Reshaping a nanobody against a HEAT repeat protein

The surface covered by this nanobody was a largely helical patch with an adjoining loop, carrying a mixture of charged and hydrophobic side chains. It belonged to a HEAT repeat domain-containing protein from Zooshikella, and the sequence used may be a single domain of that protein. All structures and binding effects described here were computed, and none was measured.

Target sequence: MLLADSLAESDWNKLKKIWTIKNISWQRRFADVLSAVDSPSACTVLIDMLYSDNDEVLEEVVDSLHSILQSNIHKFSLTNSQRDKLSSFLKRCGRLYKPKVELLLSSSN

Starting nanobody sequence: EVQLVESGGGLVQAGESLRLSCAASGSIPSDALFGWYRQPPGKQREGVAAIDEYDEAYYAESVKGRFAISKANAKNTVYLQMNSLRPEDTAVYYCKVQSPRGPYWGQGTQVTVSS

A model of the two together, with the target as the first chain:
């Protein structure tokens, strides 16, 4: 929540470009913070993070998107490509995450 | 549709340099974000460097000061100059283009750094 609420649109555009080159710990923390930001731009960045190849990051992204969905703060939709990424993750994710991924897939159409 | 072909990988000794190239073709967005990623043996793929439409470069901490990304827009080609190579830089290196339709990846080029 911290400083993210004060970010300008140009700051969000830069974050969209650099998050992929930050280390995994940073990316996980970033995904967590994004769930608490009251900004459509933060949700957009979080959804873009579904393209991560790292399953620990994906777990955090799923947790954060699930939290946003449960809070009804923002509505969001996923592209077919993003849904395919989630469906692939569903097949290999831990049992803790399966219900959350399933809810995201059923609720975001 | 974007196609990416990496080249320039090989076997080098620690401390040496290597330059990778990524030739992009197809419908490349004017605001494309090009990136280099690497997958070390037995690990997941990790980001190395990126360059945006304004030629601003971004680097992972592990490669800052040693690697340089650059772009030749007339050729739709992105380069990664890798200096002071270390054995831990050993990986398959992939080129990526980020677009609104999602990421496009090359097939990868192997870089092996021996001590």

Residues are numbered sequentially along each chain, with no antibody numbering scheme. In the starting model, the binder's L33 in CDR1 and D52 in CDR2 lay against target K17, which formed salt bridges with binder D52 and E53. Binder Y58 rested on target I18, and P103 in CDR3 on target Y51. From the framework, Y37 and Q44 hydrogen-bonded to target T20 and N54 respectively, and R45 paired with target D53.

Each variant was compared with the baseline, the best design up to that point. All replacements were in the binder, and they were carried forward only when the baseline changed.

The first variant changed D to R at position 52 and E to I at position 53, and the modelled interface deteriorated sharply. Both CDR2 acids had formed salt bridges with target K17, and without them the nanobody could not be placed reliably. Removing the negative charges and setting an arginine beside the lysine probably turned attraction into repulsion.

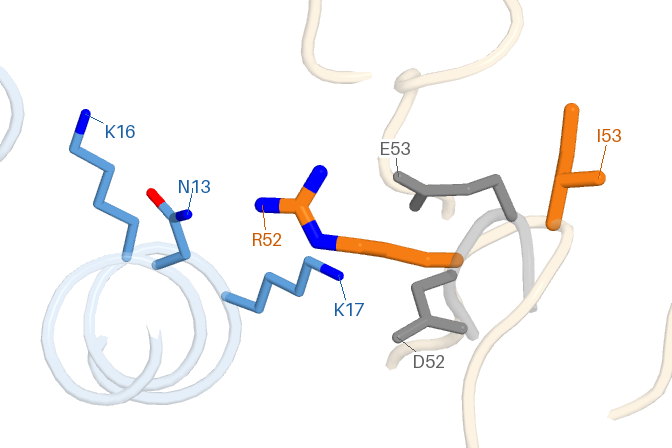
D to R at 52 and E to I at 53, overlaid on the baseline pose near target N13, K16 and K17, with old side chains gray, new ones orange and target residues blue. Here and below, any dashes link polar atoms that lie close in one sampled model; the description keeps to bonds found in a majority of the models.

Replacing Y with I at position 59 and R with N at position 101 improved the modelled interface. Before and after, residue 59 in CDR2 only grazed target I21, and residue 101 in CDR3 only grazed target Y51 and S81. These contacts did not explain the gain, and neither replacement could be credited alone. The variant became the baseline.

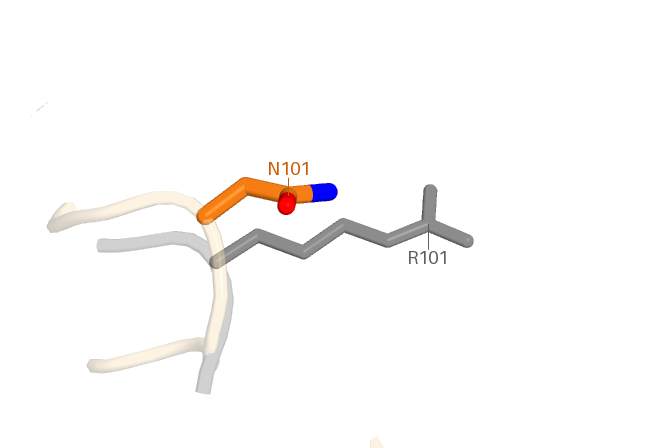
R to N at 101, with no target residue near enough to draw.

With L to H at position 33 and Y to F at position 58, the modelled interface deteriorated greatly. Binder L33 had lain against target K17, and Y58 against K14, K17 and I18, but the variant had no dependable pose. A polar histidine may be a poor substitute for leucine beside the hydrocarbon stem of a lysine, although the loss of the tyrosine hydroxyl could not be excluded as a cause.

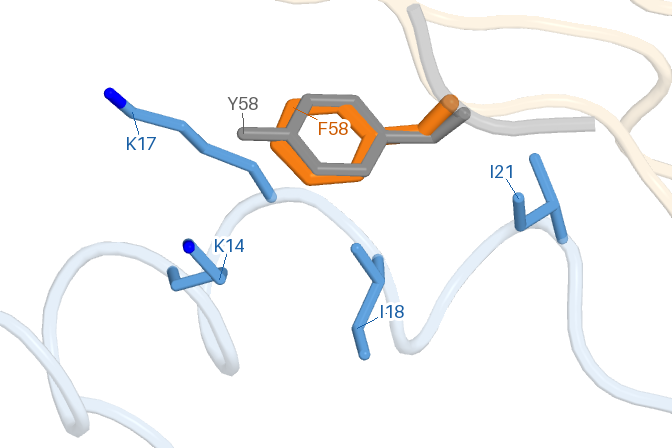
Y to F at 58, beside target K14, K17, I18 and I21.

The next variant combined Y to F at position 54 with Q to K at position 98, and the modelled interface held about level. Either ring at 54, in CDR2, merely brushed target K17. In CDR3, Q98 had been in marginal contact with target Y51, whereas the lysine formed a salt bridge with target D48 and a hydrogen bond to the backbone of K16. The new bonds brought no clear net gain, and the baseline was retained.

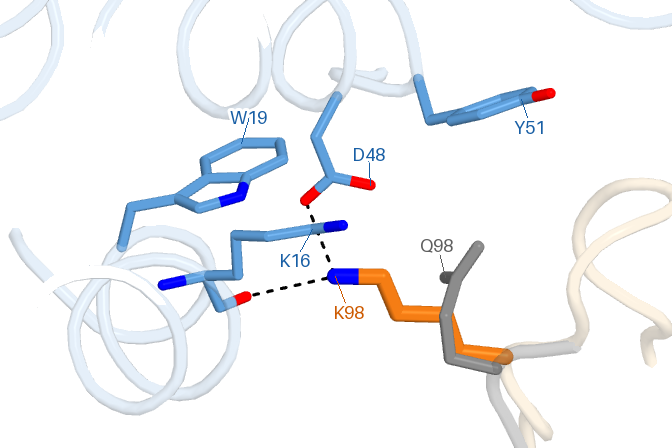
Q to K at 98, with target K16, W19, D48 and Y51.

Changing L to I at position 33 and Q to Y at position 98 made the modelled interface much worse. The leucine's contact with target K17 and the glutamine's faint one with Y51 gave way to an uncertain placement of the whole binder. Isoleucine branches closer to the backbone than leucine, and tyrosine is bulkier than glutamine, so either could have spoiled the fit.

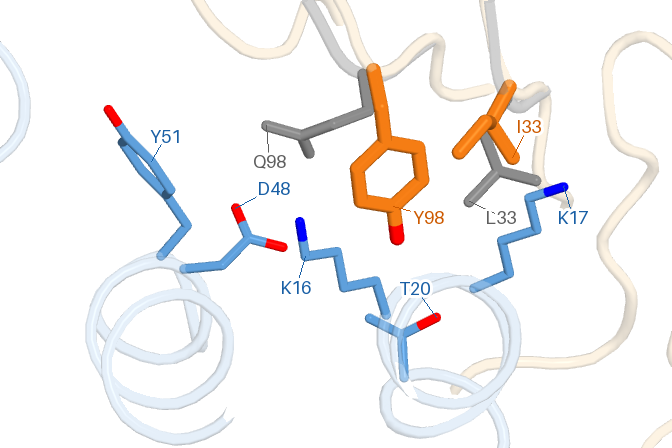
Q to Y at 98 and L to I at 33, overlaid on the baseline pose near target K16, K17, T20, D48 and Y51.

D to E at position 52, together with Y to P at position 58, also caused a large deterioration in the modelled interface. No reliable pose remained to show the fate of the salt bridge from residue 52 to target K17. Glutamate kept the charge but lengthened its reach, while proline removed the aromatic ring that had covered target K14, K17 and I18 and constrained the backbone. Preserving the charge was not enough in this combination.

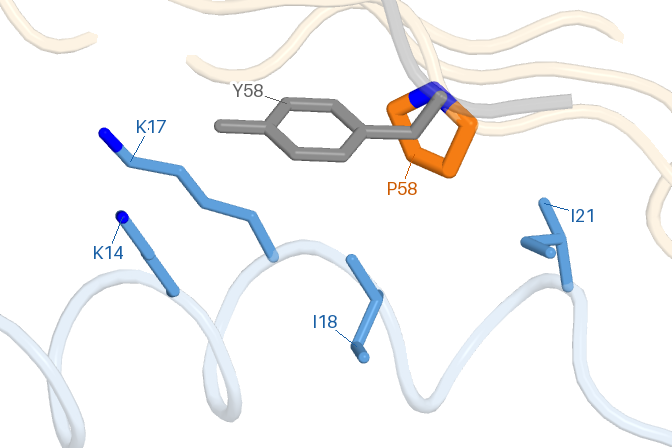
Y to P at 58, beside target K14, K17, I18 and I21.

After Y to G at position 54 and I to V at position 59, the modelled interface was essentially unchanged. Glycine gave up the tyrosine's slight contact with target K17, and valine skimmed target I21 as isoleucine had. That a whole ring could be removed suggested that position 54 contributed little. Neither replacement was kept.

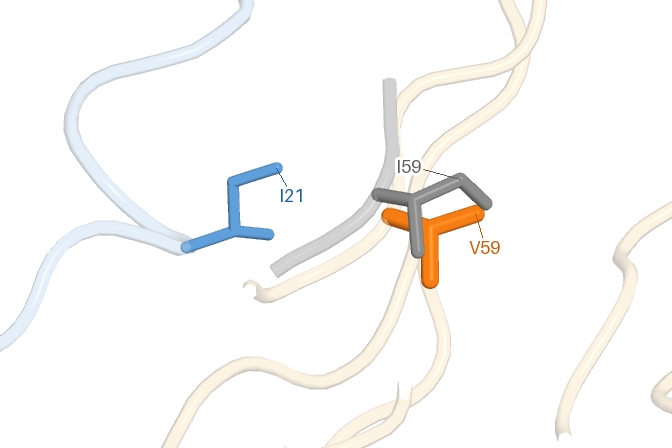
I to V at 59, near target I21.

Y to F at position 54, now made alone, left the modelled interface about the same and was not adopted. Phenylalanine stayed at the fringe of target K17, like tyrosine. This implied that the earlier pairing with K98 had not concealed a gain behind a loss at 54.

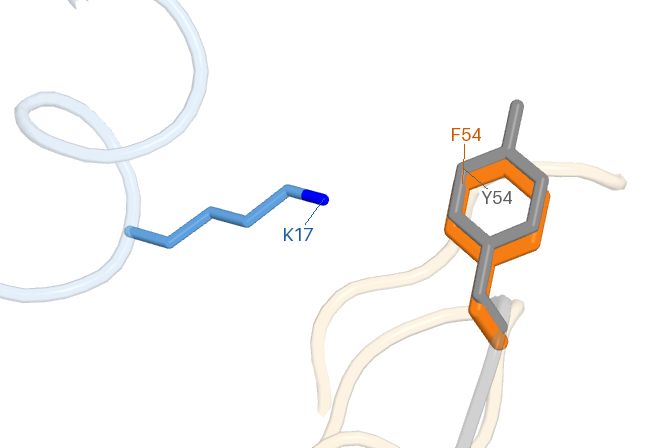
Y to F at 54, near target K17.

Two CDR3 replacements, Q to A at position 98 and P to M at position 103, sent the modelled interface into steep decline. Binder P103 had rested against target Y51, with Q98 just reaching the same residue, and the variant found no trustworthy position. A long, flexible methionine may have fitted poorly where the compact proline had sat, but the shortening at 98 could also have mattered.

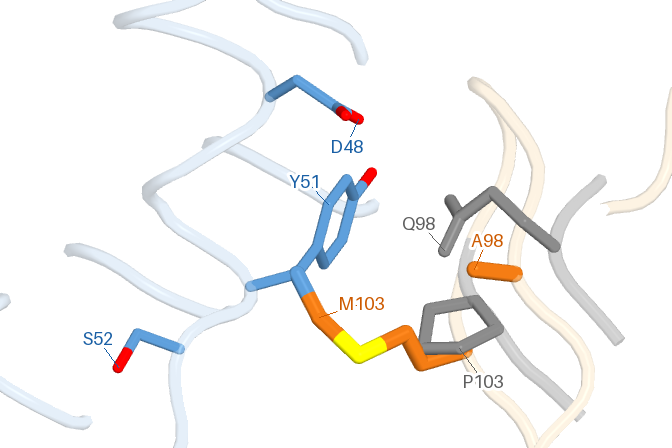
P to M at 103 and Q to A at 98, with target D48, Y51 and S52.

The single replacement of A with Y at position 50 degraded the modelled interface severely. This CDR2 alanine had made only slight contact with target K17 and I21, yet with tyrosine the complex could not be predicted with confidence. The likely cause was crowding, since a residue that contributes little contact may still have no room to grow.

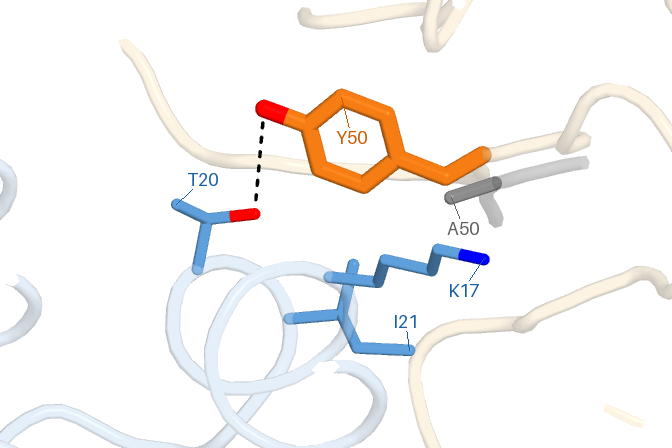
A to Y at 50, facing target K17, T20 and I21.

When E to A at position 53 was paired with G to A at position 102, the modelled interface deteriorated. Residue 53 lost its salt bridge to target K17 and made no lasting contact in its place. Residue 102 stayed at the edge of target Y51 and S81, and the backbone of binder N101 gained a hydrogen bond to Y51. The missing salt bridge was the most visible cost, though the alanine at 102 may have shared the blame.

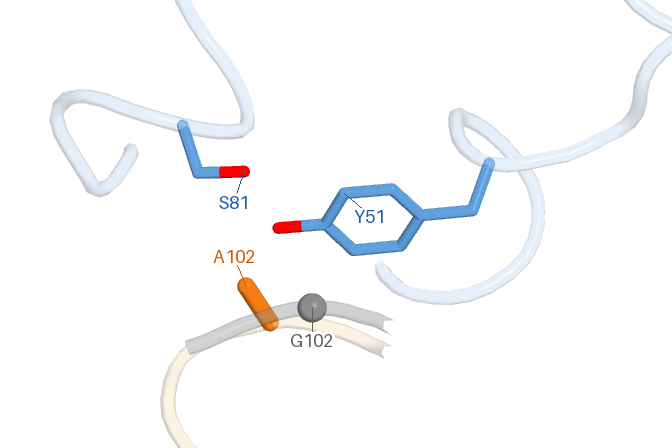
G to A at 102, near target Y51 and S81.

N to D at position 101 and P to A at position 103 produced a large improvement in the modelled interface. The local contacts changed little: residue 101 now skirted target T79 as well as Y51 and S81, and alanine lay against Y51 as proline had. Elsewhere in CDR3, however, K96 gained a hydrogen bond to the backbone of target Y51, while Q98 bonded to the backbone of target D48 and settled against Y51. Removing the rigid proline may have let the loop seat more closely, but the aspartate's part could not be separated. Both replacements entered the baseline.

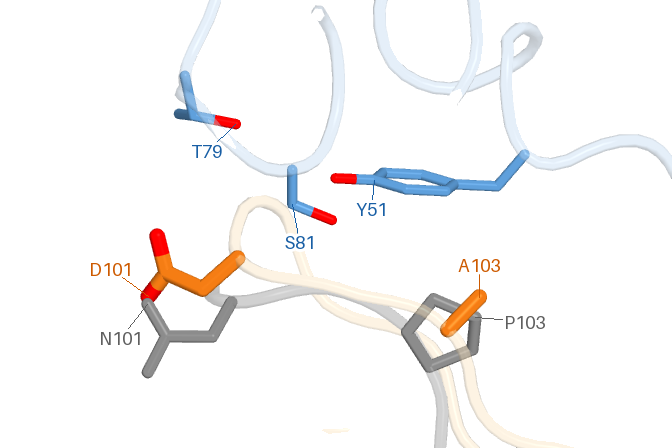
N to D at 101 and P to A at 103, with target Y51, T79 and S81.

Replacing S with L at position 99 set the modelled interface back a long way. Serine had only brushed target Y51, and leucine made no persistent contact. Binder Y37 gained a hydrogen bond to target T20, but CDR3 lost those from K96 to target Y51, from Q98 to D48 and from the P100 backbone to Q82. The larger side chain apparently disturbed the loop that positioned its neighbours.

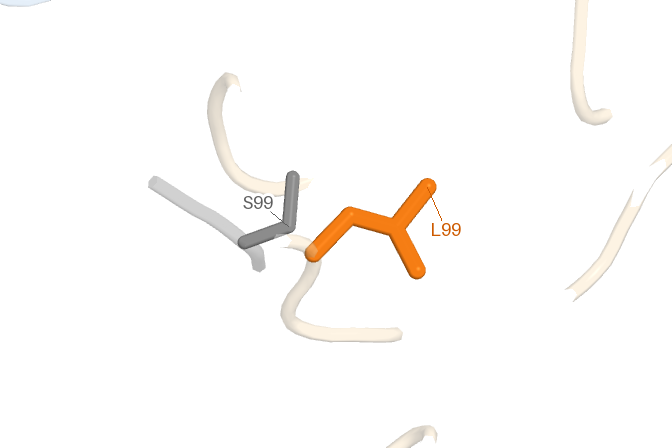
S to L at 99, with no target residue within drawing range.

The modelled interface deteriorated drastically with A to W at position 50 and D to W at position 52. The alanine had been just within reach of target T20 and I21, the aspartate had paired with K17, and the variant had no credible pose. Bulk at 50 and the loss of a complementary charge at 52 were both plausible causes, in keeping with the earlier variants.

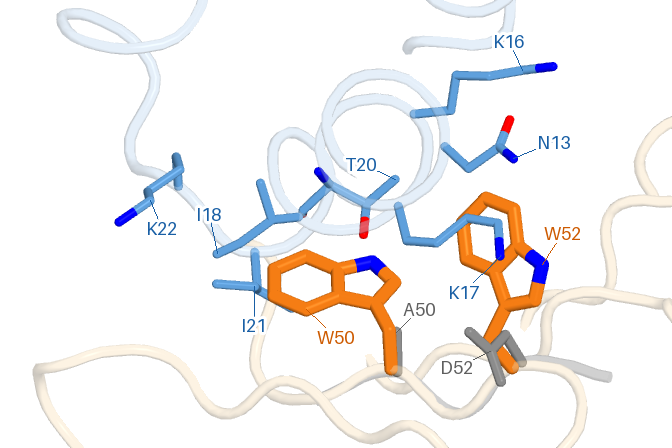
D to W at 52 and A to W at 50, overlaid on the baseline pose near target N13, K16, K17, I18, T20, I21 and K22.

Q to K at position 98, made alone on the current baseline, improved the modelled interface and was carried forward. Glutamine had bonded to the backbone of target D48 and lain against Y51. Lysine formed a salt bridge with D48, bonded to the backbone of K16 and ran alongside W19, D48 and Y51, although the binder's P100 lost its backbone bond to target Q82. A long hydrocarbon stem with a positive tip suits aromatic residues next to an acid. The same replacement had brought no gain earlier, so its value probably depended on the intervening changes at 101 and 103.

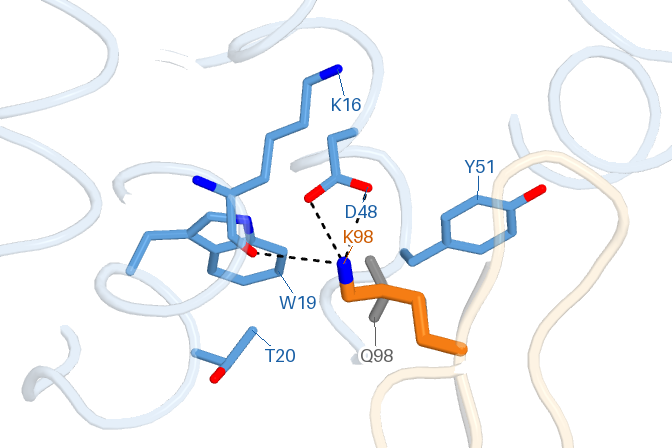
Q to K at 98, among target K16, W19, T20, D48 and Y51.

With S to T at position 99, the modelled interface deteriorated. Threonine grazed target Y51 as serine had, and the backbone of binder D101 even gained a hydrogen bond to target S81, so the contacts did not account for the loss. Taken with the leucine variant, the result suggested that this part of the loop tolerated little extra bulk.

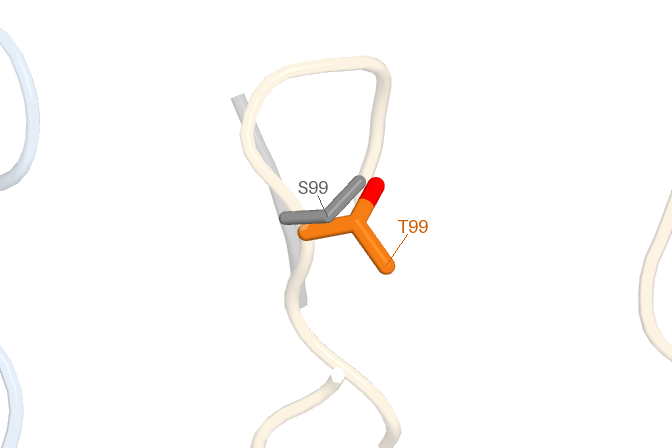
S to T at 99, with no target residue close enough to show.

K to E at position 96 and A to P at position 103 led to a far poorer modelled interface. Glutamate lost the lysine's hydrogen bond to the backbone of target Y51, as expected of a side chain that cannot donate to a carbonyl. Proline still lay against Y51, and binder Y37 gained contact with target T20. However, binder K98 came away from target W19 and Y51, and P100 lost its backbone bond to Y51. Either the charge reversal or the restored proline could have unseated CDR3.

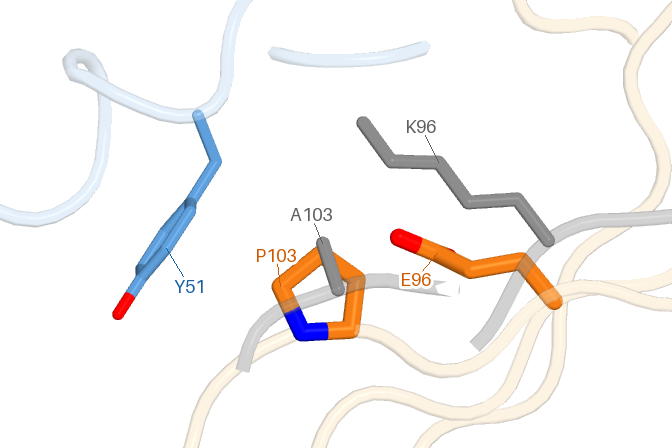
A to P at 103 and K to E at 96, near target Y51.

Y to F at position 58, on its own, made no appreciable difference to the modelled interface and was not retained. Phenylalanine kept the contacts with target K17 and I18 and also reached K14, so the hydroxyl appeared dispensable. This pointed to H33 as the likelier cause of the earlier deterioration involving F58, although the baseline had since changed.

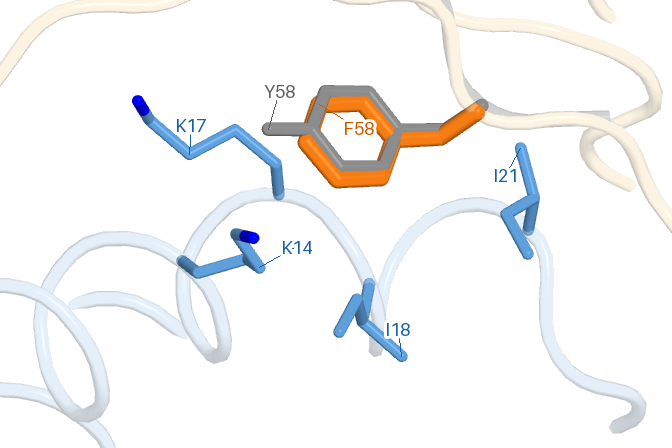
Y to F at 58, alongside target K14, K17, I18 and I21.

Changing K to Q at position 98 and G to A at position 102 worsened the modelled interface. Glutamine lay against target Y51 and bonded to the D48 backbone, but the salt bridge, the bond to K16 and the contact with W19 were gone. Residue 102 kept its backbone bond to Y51, and binder P100 regained its bond to target Q82. Losing the lysine was a likely cause, though the effect of A102 was never isolated.

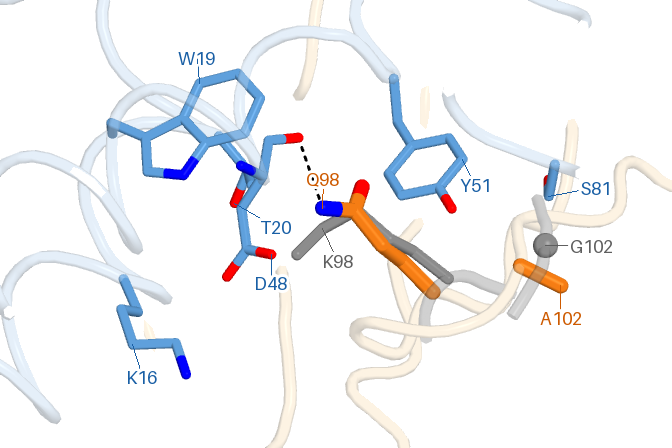
K to Q at 98 and G to A at 102, with target K16, W19, T20, D48, Y51 and S81.

The best design therefore carried Y to I at position 59, Q to K at position 98, R to D at position 101 and P to A at position 103. Its interface was predicted with confidence and was greatly improved over the starting model.

Final nanobody sequence: EVQLVESGGGLVQAGESLRLSCAASGSIPSDALFGWYRQPPGKQREGVAAIDEYDEAYIAESVKGRFAISKANAKNTVYLQMNSLRPEDTAVYYCKVKSPDGAYWGQGTQVTVSS

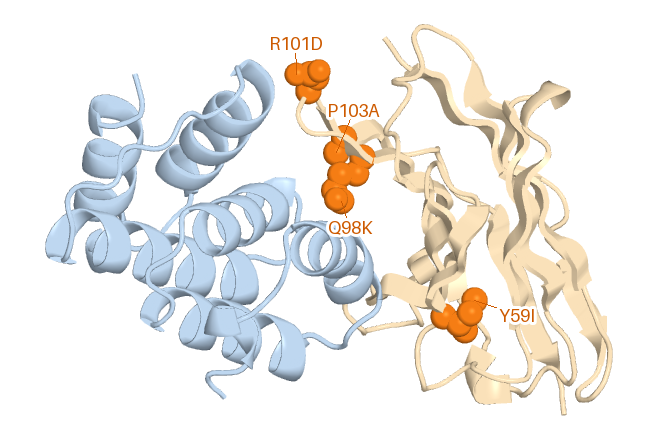
The final complex, with the target pale blue, the binder pale orange and side chains that differ from the start as orange spheres.

For this target, the predictions favored a binder that engaged two main sites. Around target K17 and I18, they favored acids at binder positions 52 and 53, leucine at 33 and an aromatic ring at 58. Around target D48 and Y51, they favored lysine at 98, a hydrogen-bond donor such as lysine at 96, and alanine at 103 together with aspartate at 101, in a loop whose backbone at 100 and 102 bonded to Y51. Framework residues Q44, R45 and W105 met target D53 and N54 but were never varied, while position 54 was tolerant and 59 accepted either isoleucine or valine. The clearest things to avoid were a large ring at 50 and extra bulk at 99. Variants that removed the acids facing K17, replaced L33 or G102, or reversed the charge at 96 were also disfavored, though each carried a second replacement.